User: The target is a DUF4325 domain-containing protein from Cyanophyceae.

Target sequence: MSFLTSLPPTAEDTMAIVVTEVIGHNLCIASEDGEKVCDRITAAFNSGKKVMLSFRDTQEVTSAFLADAIGHLYALFPDEQIEENLTVVDIEPRDAADLKSTIHWVKEYLKDPQRFKSAAQEAFGEDYE

Starting nanobody, numbered sequentially along its chain: QWQLVESGGGLVQAGGSLRLSCTASGFGKRIVGMGWYRQTAGNEREWVAAILPSGEPIYADSVKGRFTISRDNAKNTVYLQMNSLKPEDTAVYYCAAVGFVKKPGFGFYMYWGQGTPVTVSS

Modelled complex:
Amino acid sequence: MSFLTSLPPTAEDTMAIVVTEVIGHNLCIASEDGEKVCDRITAAFNSGKKVMLSFRDTQEVTSAFLADAIGHLYALFPDEQIEENLTVVDIEPRDAADLKSTIHWVKEYLKDPQRFKSAAQEAFGEDYE
Amino acid sequence: QWQLVESGGGLVQAGGSLRLSCTASGFGKRIVGMGWYRQTAGNEREWVAAILPSGEPIYADSVKGRFTISRDNAKNTVYLQMNSLKPEDTAVYYCAAVGFVKKPGFGFYMYWGQGTPVTVSS
Repeated sequence: MSFLTSLPPTAEDTMAIVVTEVIGHNLCIASEDGEKVCDRITAAFNSGKKVMLSFRDTQEVTSAFLADAIGHLYALFPDEQIEENLTVVDIEPRDAADLKSTIHWVKEYLKDPQRFKSAAQEAFGEDYE
Repeated sequence: QWQLVESGGGLVQAGGSLRLSCTASGFGKRIVGMGWYRQTAGNEREWVAAILPSGEPIYADSVKGRFTISRDNAKNTVYLQMNSLKPEDTAVYYCAAVGFVKKPGFGFYMYWGQGTPVTVSS
């Protein structure tokens, strides 16, 4: 299509990213693994691409992983950009519900992060890690 | 060895009321928010209501004006008062708890109860 040669390179290209290929295994638990996924999505967004993120063949998916992999994007990009340019596929219904809940709480955190930190300090004290 | 113990579900006629409760125990001092989700057959789990760390209640649009969430901070218990129930409110209702820690990443942890079924008959 000749219009593609006349468009900015950012138009409508979609990159497929498979979680298990990014992290090298199927247990979506560790914070480090979540950050790897976030970094790959970030790189794609900075290249002007949309992302199709596939959870095929994942075995365990935790809310901590989802917060680091996907929730973190809401600290880096406008909500509208994420919601228009990220599509999640091949995700089990329970994990999809977990993802939606996690994004909800991350958005609440980002409105006033100090409020969450103060509540955790009050509940756990300053020195928990 | 944490627990979220839900109660109060059951069968009720349309227009009726139910009060759900959920008590968090064994978490130590890690719970900073609590809320309710529900799941209908063949659908994904959806958010219903929550108490934010500030104590502010928030609601999904589908339940505003009919449901009221409240929290007893001394007991780590939340209540969901469900009034003017409709058949479309029929679902398994899940208590959720949110923890926040200073670990790497965002430090959010979600914990789920076993669910309590609610059936609203016409």

Every structure and outcome here is predicted by a model, not measured. Would you expect F100I to destabilise the complex?

Expert: No, the complex is likely stabilised, and F100I is kept. In the binder's CDR3, F100 rests against target Y109 and F116, while isoleucine meets target F116 and A120. A smaller, branched hydrophobic side chain may fit this surface better.

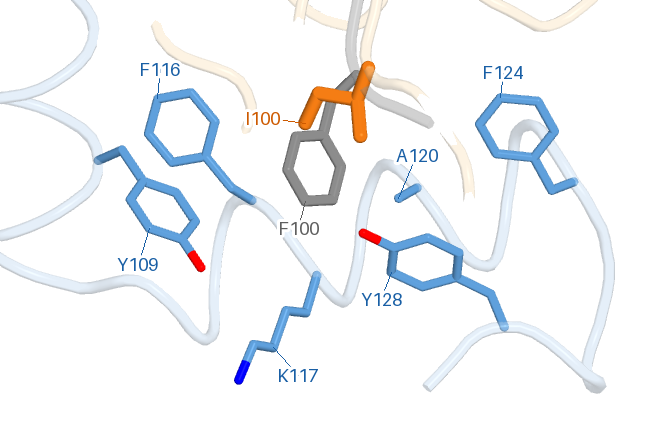
F100I, with the old side chain gray, the new one orange, and target residues including Y109, F116 and A120 blue. These views use one predicted model apiece and draw its polar contacts as dashes; a bond that most other predictions lack is treated as absent in the text.

User: If G105R were made, would binding suffer?

Expert: No, predicted binding holds steady, so glycine stays. This CDR3 position has no stable contact until arginine reaches target E35 and hydrogen-bonds to target H72. Binder F106 meanwhile loses target A75, perhaps offsetting the gain.

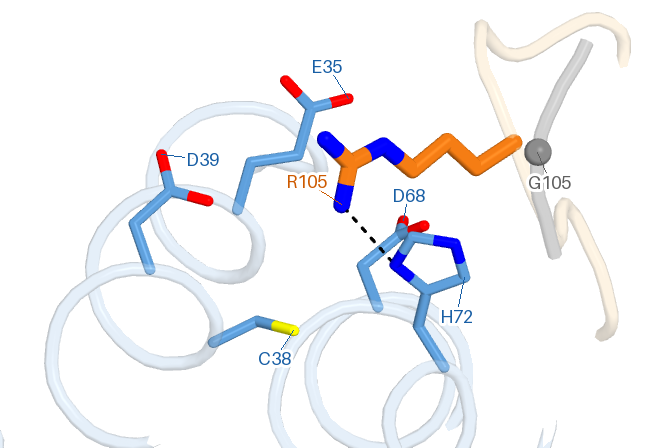
G105R near target E35 and H72.

User: Will P53V let the binder engage the target more strongly?

Expert: No, less strongly, according to the prediction. P53 in CDR2 lies against target F116, and the valine candidate has no reliable placement. Valine's branching may suit this loop poorly.

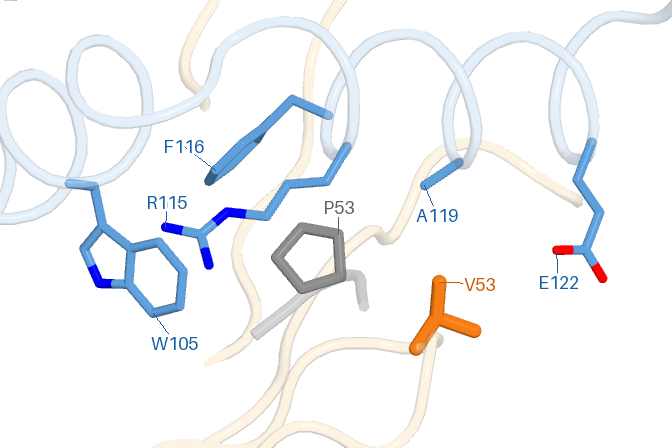
P53V laid onto the earlier design's pose, near target R115 and F116.

User: Does the K29S+P53S+M110D candidate lose affinity?

Expert: Yes, predicted affinity falls sharply. Beforehand, K29 in CDR1 touches target A123, binder P53 meets target F116, and M110 in CDR3 sits against target S63 and W105. The new arrangement is uncertain, and no single substitution can be blamed from this candidate.

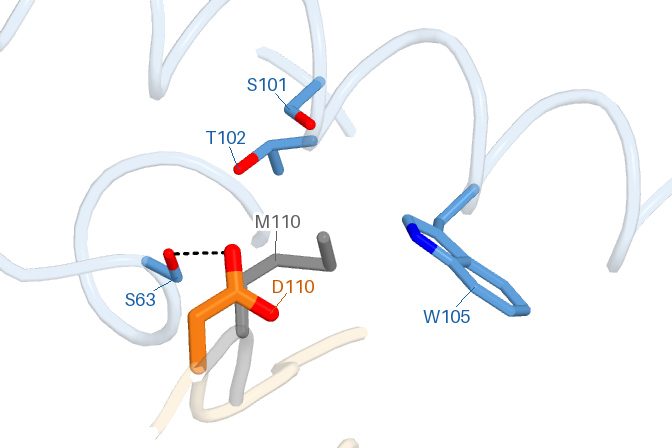
M110D near target S63 and W105.

User: Does I100V+F106Y+F108Y lose or gain affinity relative to the best design so far?

Expert: It is predicted to lose affinity. Within CDR3, I100 contacts target F116 and A120, F106 nestles among target A67, H72, A75, V106, Y109 and L110, and F108 meets target A67 and V106. Burying new hydroxyls or shortening I100 could be costly, but the candidate's geometry is unresolved and the effects cannot be separated.

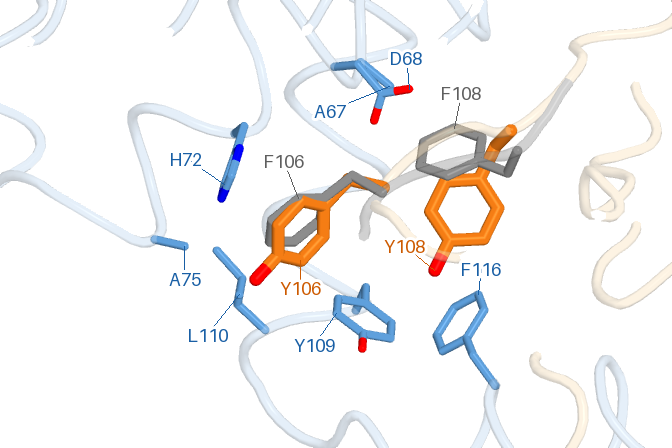
F106Y+F108Y near target A67, H72 and Y109.

User: Would you expect S54E+F106V to destabilise the complex?

Expert: Yes, it is likely destabilised. S54 in CDR2 leans on target R115, which glutamate only grazes. Valine at binder position 106 retains target V106, Y109 and L110 but loses A67, H72 and A75. Either loss of packing could matter.

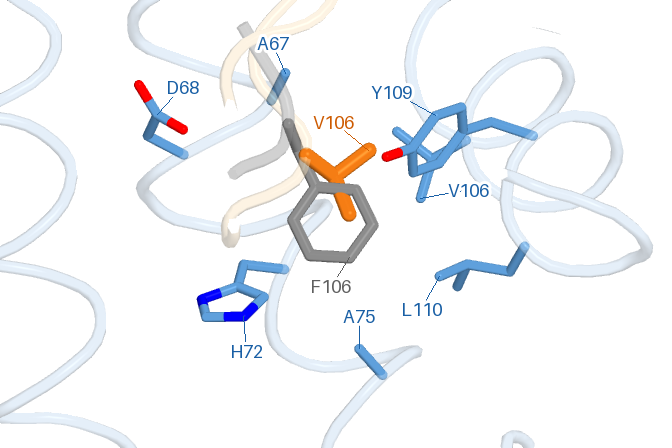
Binder F106V among target A67, H72, A75, V106 and L110.

User: If V32I were made, would binding suffer?

Expert: No, it is expected to hold steady, and valine stays. V32 in CDR1 touches target A119. The longer isoleucine adds target F116, but binder R30 loses target F124, possibly an even trade.

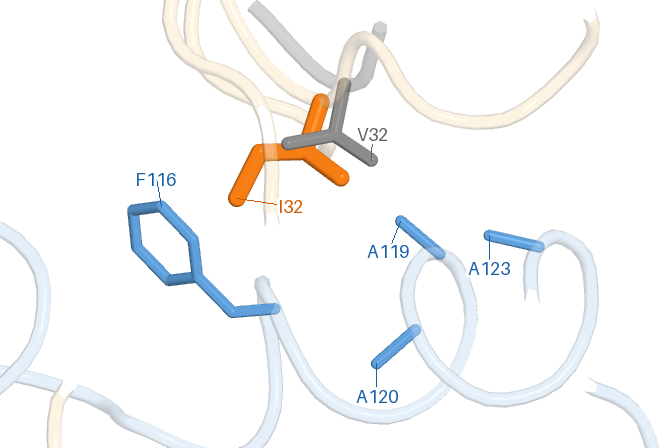
V32I near target F116 and A119.

User: Will V32T let the binder engage more strongly?

Expert: No, modelled binding is weaker. Threonine puts a hydroxyl on the side chain that meets target A119. The candidate cannot be placed with confidence, so contacts do not explain the loss.

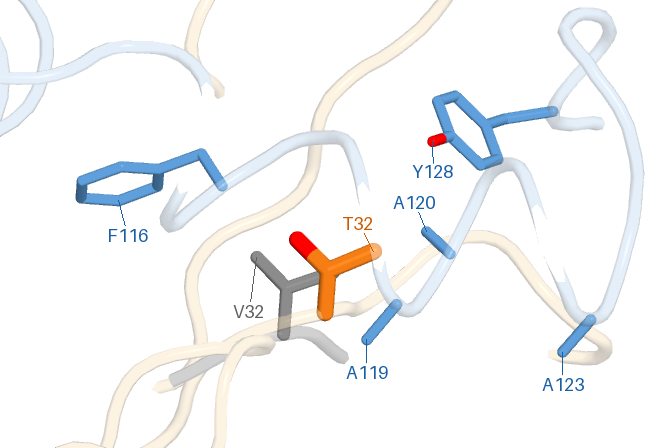
V32T near target F116, A119 and A120.

User: Does the P53G candidate lose affinity?

Expert: No, it gains predicted affinity and becomes the best design so far. Proline's contact with target F116 goes, the binder shifts, and its G53 and S54 both form backbone hydrogen bonds with the backbone of target R115. Binder L52 trades target E108 for F116, while binder I100 trades target F116 for Y109. Glycine's flexibility may let the backbones pair.

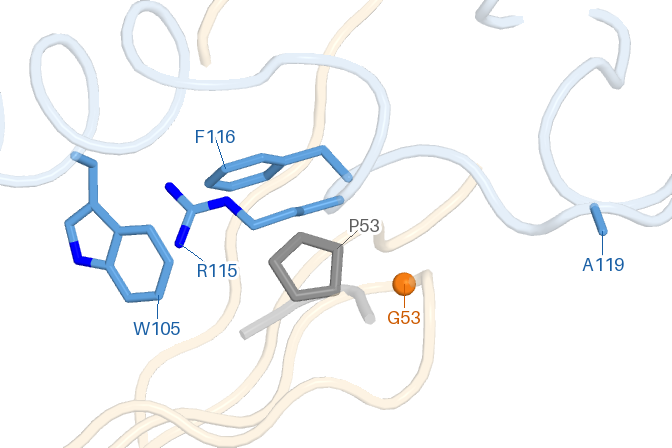
P53G near target R115 and F116.

User: Does F106I lose or gain affinity relative to the best design so far?

Expert: It loses a great deal of predicted affinity. Binder F106 fits against target H72, A75, V106 and L110, and its backbone hydrogen-bonds to target D68. No dependable binding mode emerges with isoleucine, which probably cannot fill the ring's space.

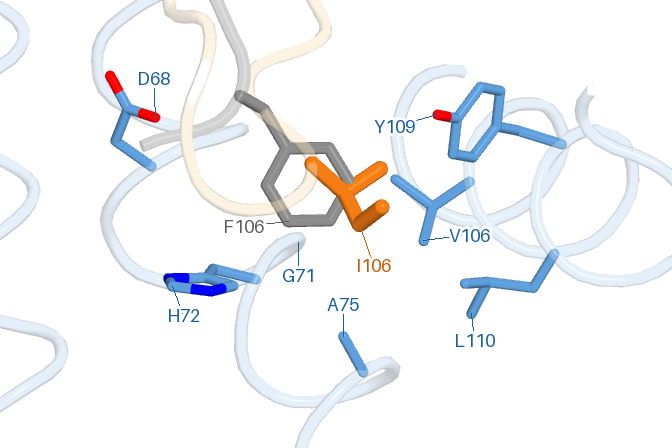
F106I near target D68, H72, A75 and L110.

User: Would you expect M110D alone to destabilise the complex?

Expert: Yes, it is likely destabilised severely. Binder M110 lies against target S63, S101 and W105, with a backbone hydrogen bond to S63. Where aspartate would sit is unclear, but a short, charged group is plausibly a poor partner for the tryptophan ring.

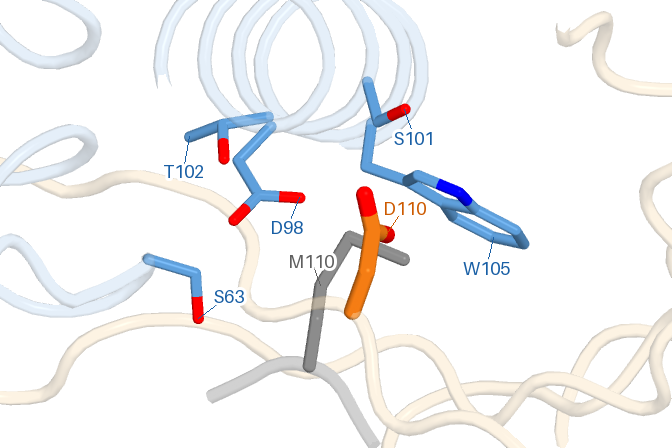
M110D laid onto the earlier design's pose, near target S63, S101 and W105.

User: If K29I+V32D+K102L were made, would binding suffer?

Expert: No, predicted binding improves greatly, and all three are kept. In CDR1, position 29 gives up target D127 without finding a steady partner, and position 32 keeps target F116 but loses Y128. In CDR3, position 102 moves from target E129 to Y109, whose ring suits leucine. Binder I100 also regains target F116, and binder F106 adds target G71. Better hydrophobic packing may contribute, though no substitution earns the credit alone.

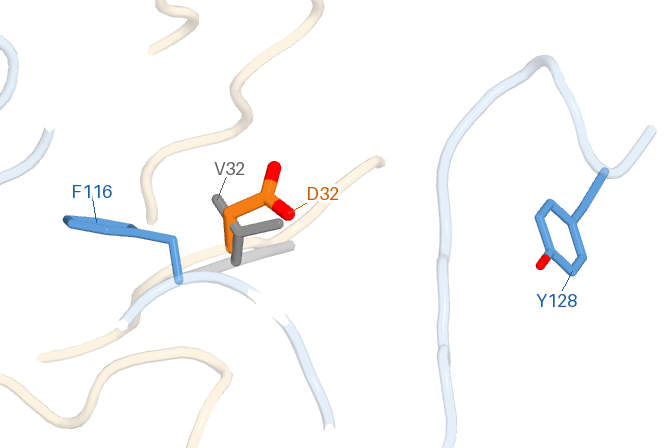
V32D near target F116 and Y128.

User: Will I100L let the binder engage more strongly?

Expert: No, far less strongly in the prediction. Isoleucine spans target Y109 and F116, whereas leucine holds only Y109. The two are the same size, so where the side chain branches seems to matter.

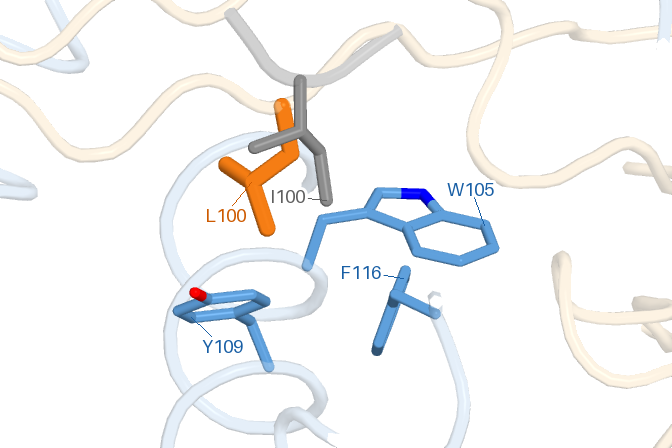
I100L near target W105, Y109 and F116.

User: Does the S54N+V101R candidate lose affinity?

Expert: No, computed affinity rises, and both are kept. Asparagine preserves serine's packing and backbone pairing with target R115, but loses the side-chain hydrogen bond to it and the backbone bond to target K117. In CDR3, V101 has no lasting contact and arginine just brushes target E129. Binder R30 gains target Q121, but these contacts do not clearly explain the improvement.

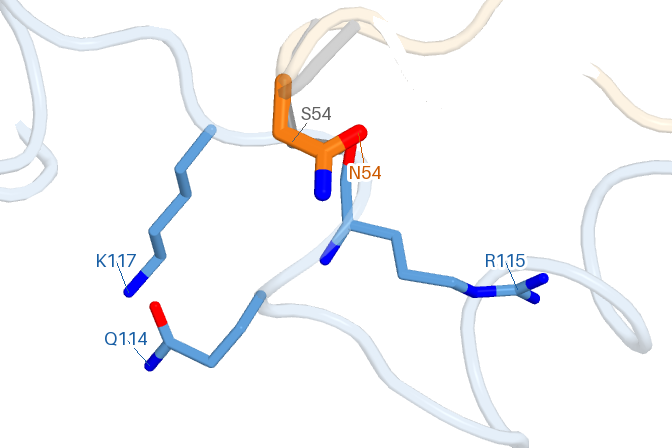
S54N near target Q114, R115 and K117.

User: On this updated design, does F106I lose or gain affinity?

Expert: It again loses heavily in predicted affinity, so phenylalanine stays. Binder F106 contacts target A67, D68, G71, H72, A75 and V106. Isoleucine reaches only target L110 and loses the backbone hydrogen bond to target D68, suggesting that this site needs the broad ring.

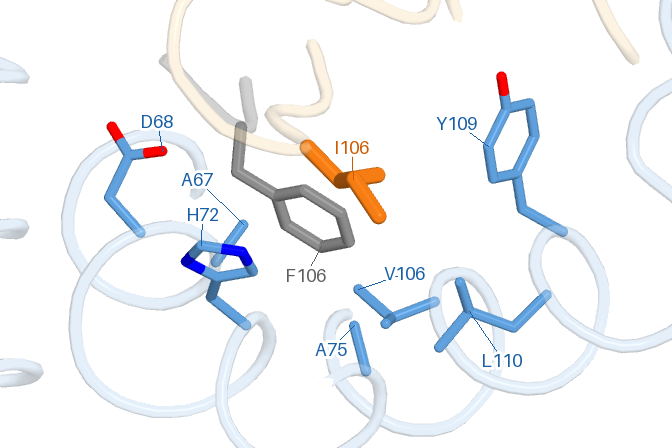
F106I among target A67, D68, H72, A75 and L110.

User: Which design is best overall, and what does this target want from a binder?

Expert: The best carries K29I+V32D+P53G+S54N+F100I+V101R+K102L. Its interface is confidently modelled, and it is predicted to bind far better than the starting nanobody.

Its sequence: QWQLVESGGGLVQAGGSLRLSCTASGFGIRIDGMGWYRQTAGNEREWVAAILGNGEPIYADSVKGRFTISRDNAKNTVYLQMNSLKPEDTAVYYCAAVGIRLKPGFGFYMYWGQGTPVTVSS

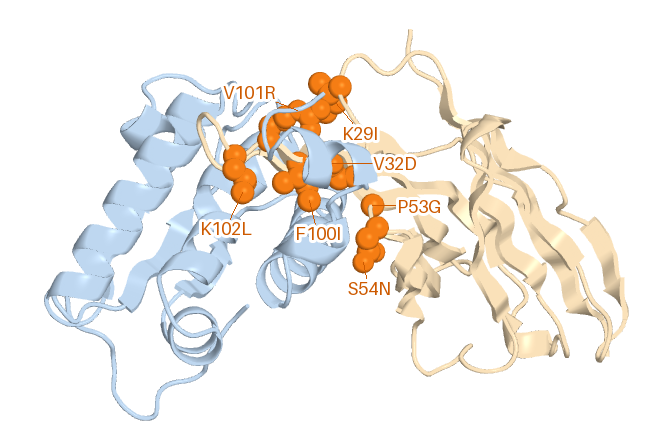
The whole final complex, with the target pale blue, the binder pale orange, and side chains that differ from the start as orange spheres.

The predictions favor closely fitting hydrophobic CDR3 side chains against the target's helices: phenylalanine at 106 beside target H72 and A75, isoleucine at 100 across target Y109 and F116, and methionine at 110 against target W105. Binder L102 and F108 add packing on target Y109. In CDR2, they favor glycine at 53, with serine or asparagine at 54, pairing with the backbone of target R115. Framework E44 and R45 form salt bridges with target K100 and D98, though no candidate tests them.

The predictions disfavor isoleucine at binder position 106, leucine at 100, aspartate at 110, valine at 53 and threonine at 32. Position 32 follows no simple polarity rule, since aspartate there belongs to a favored combination. At 100 and 106, being hydrophobic is not enough: the side chain's shape appears to decide the fit.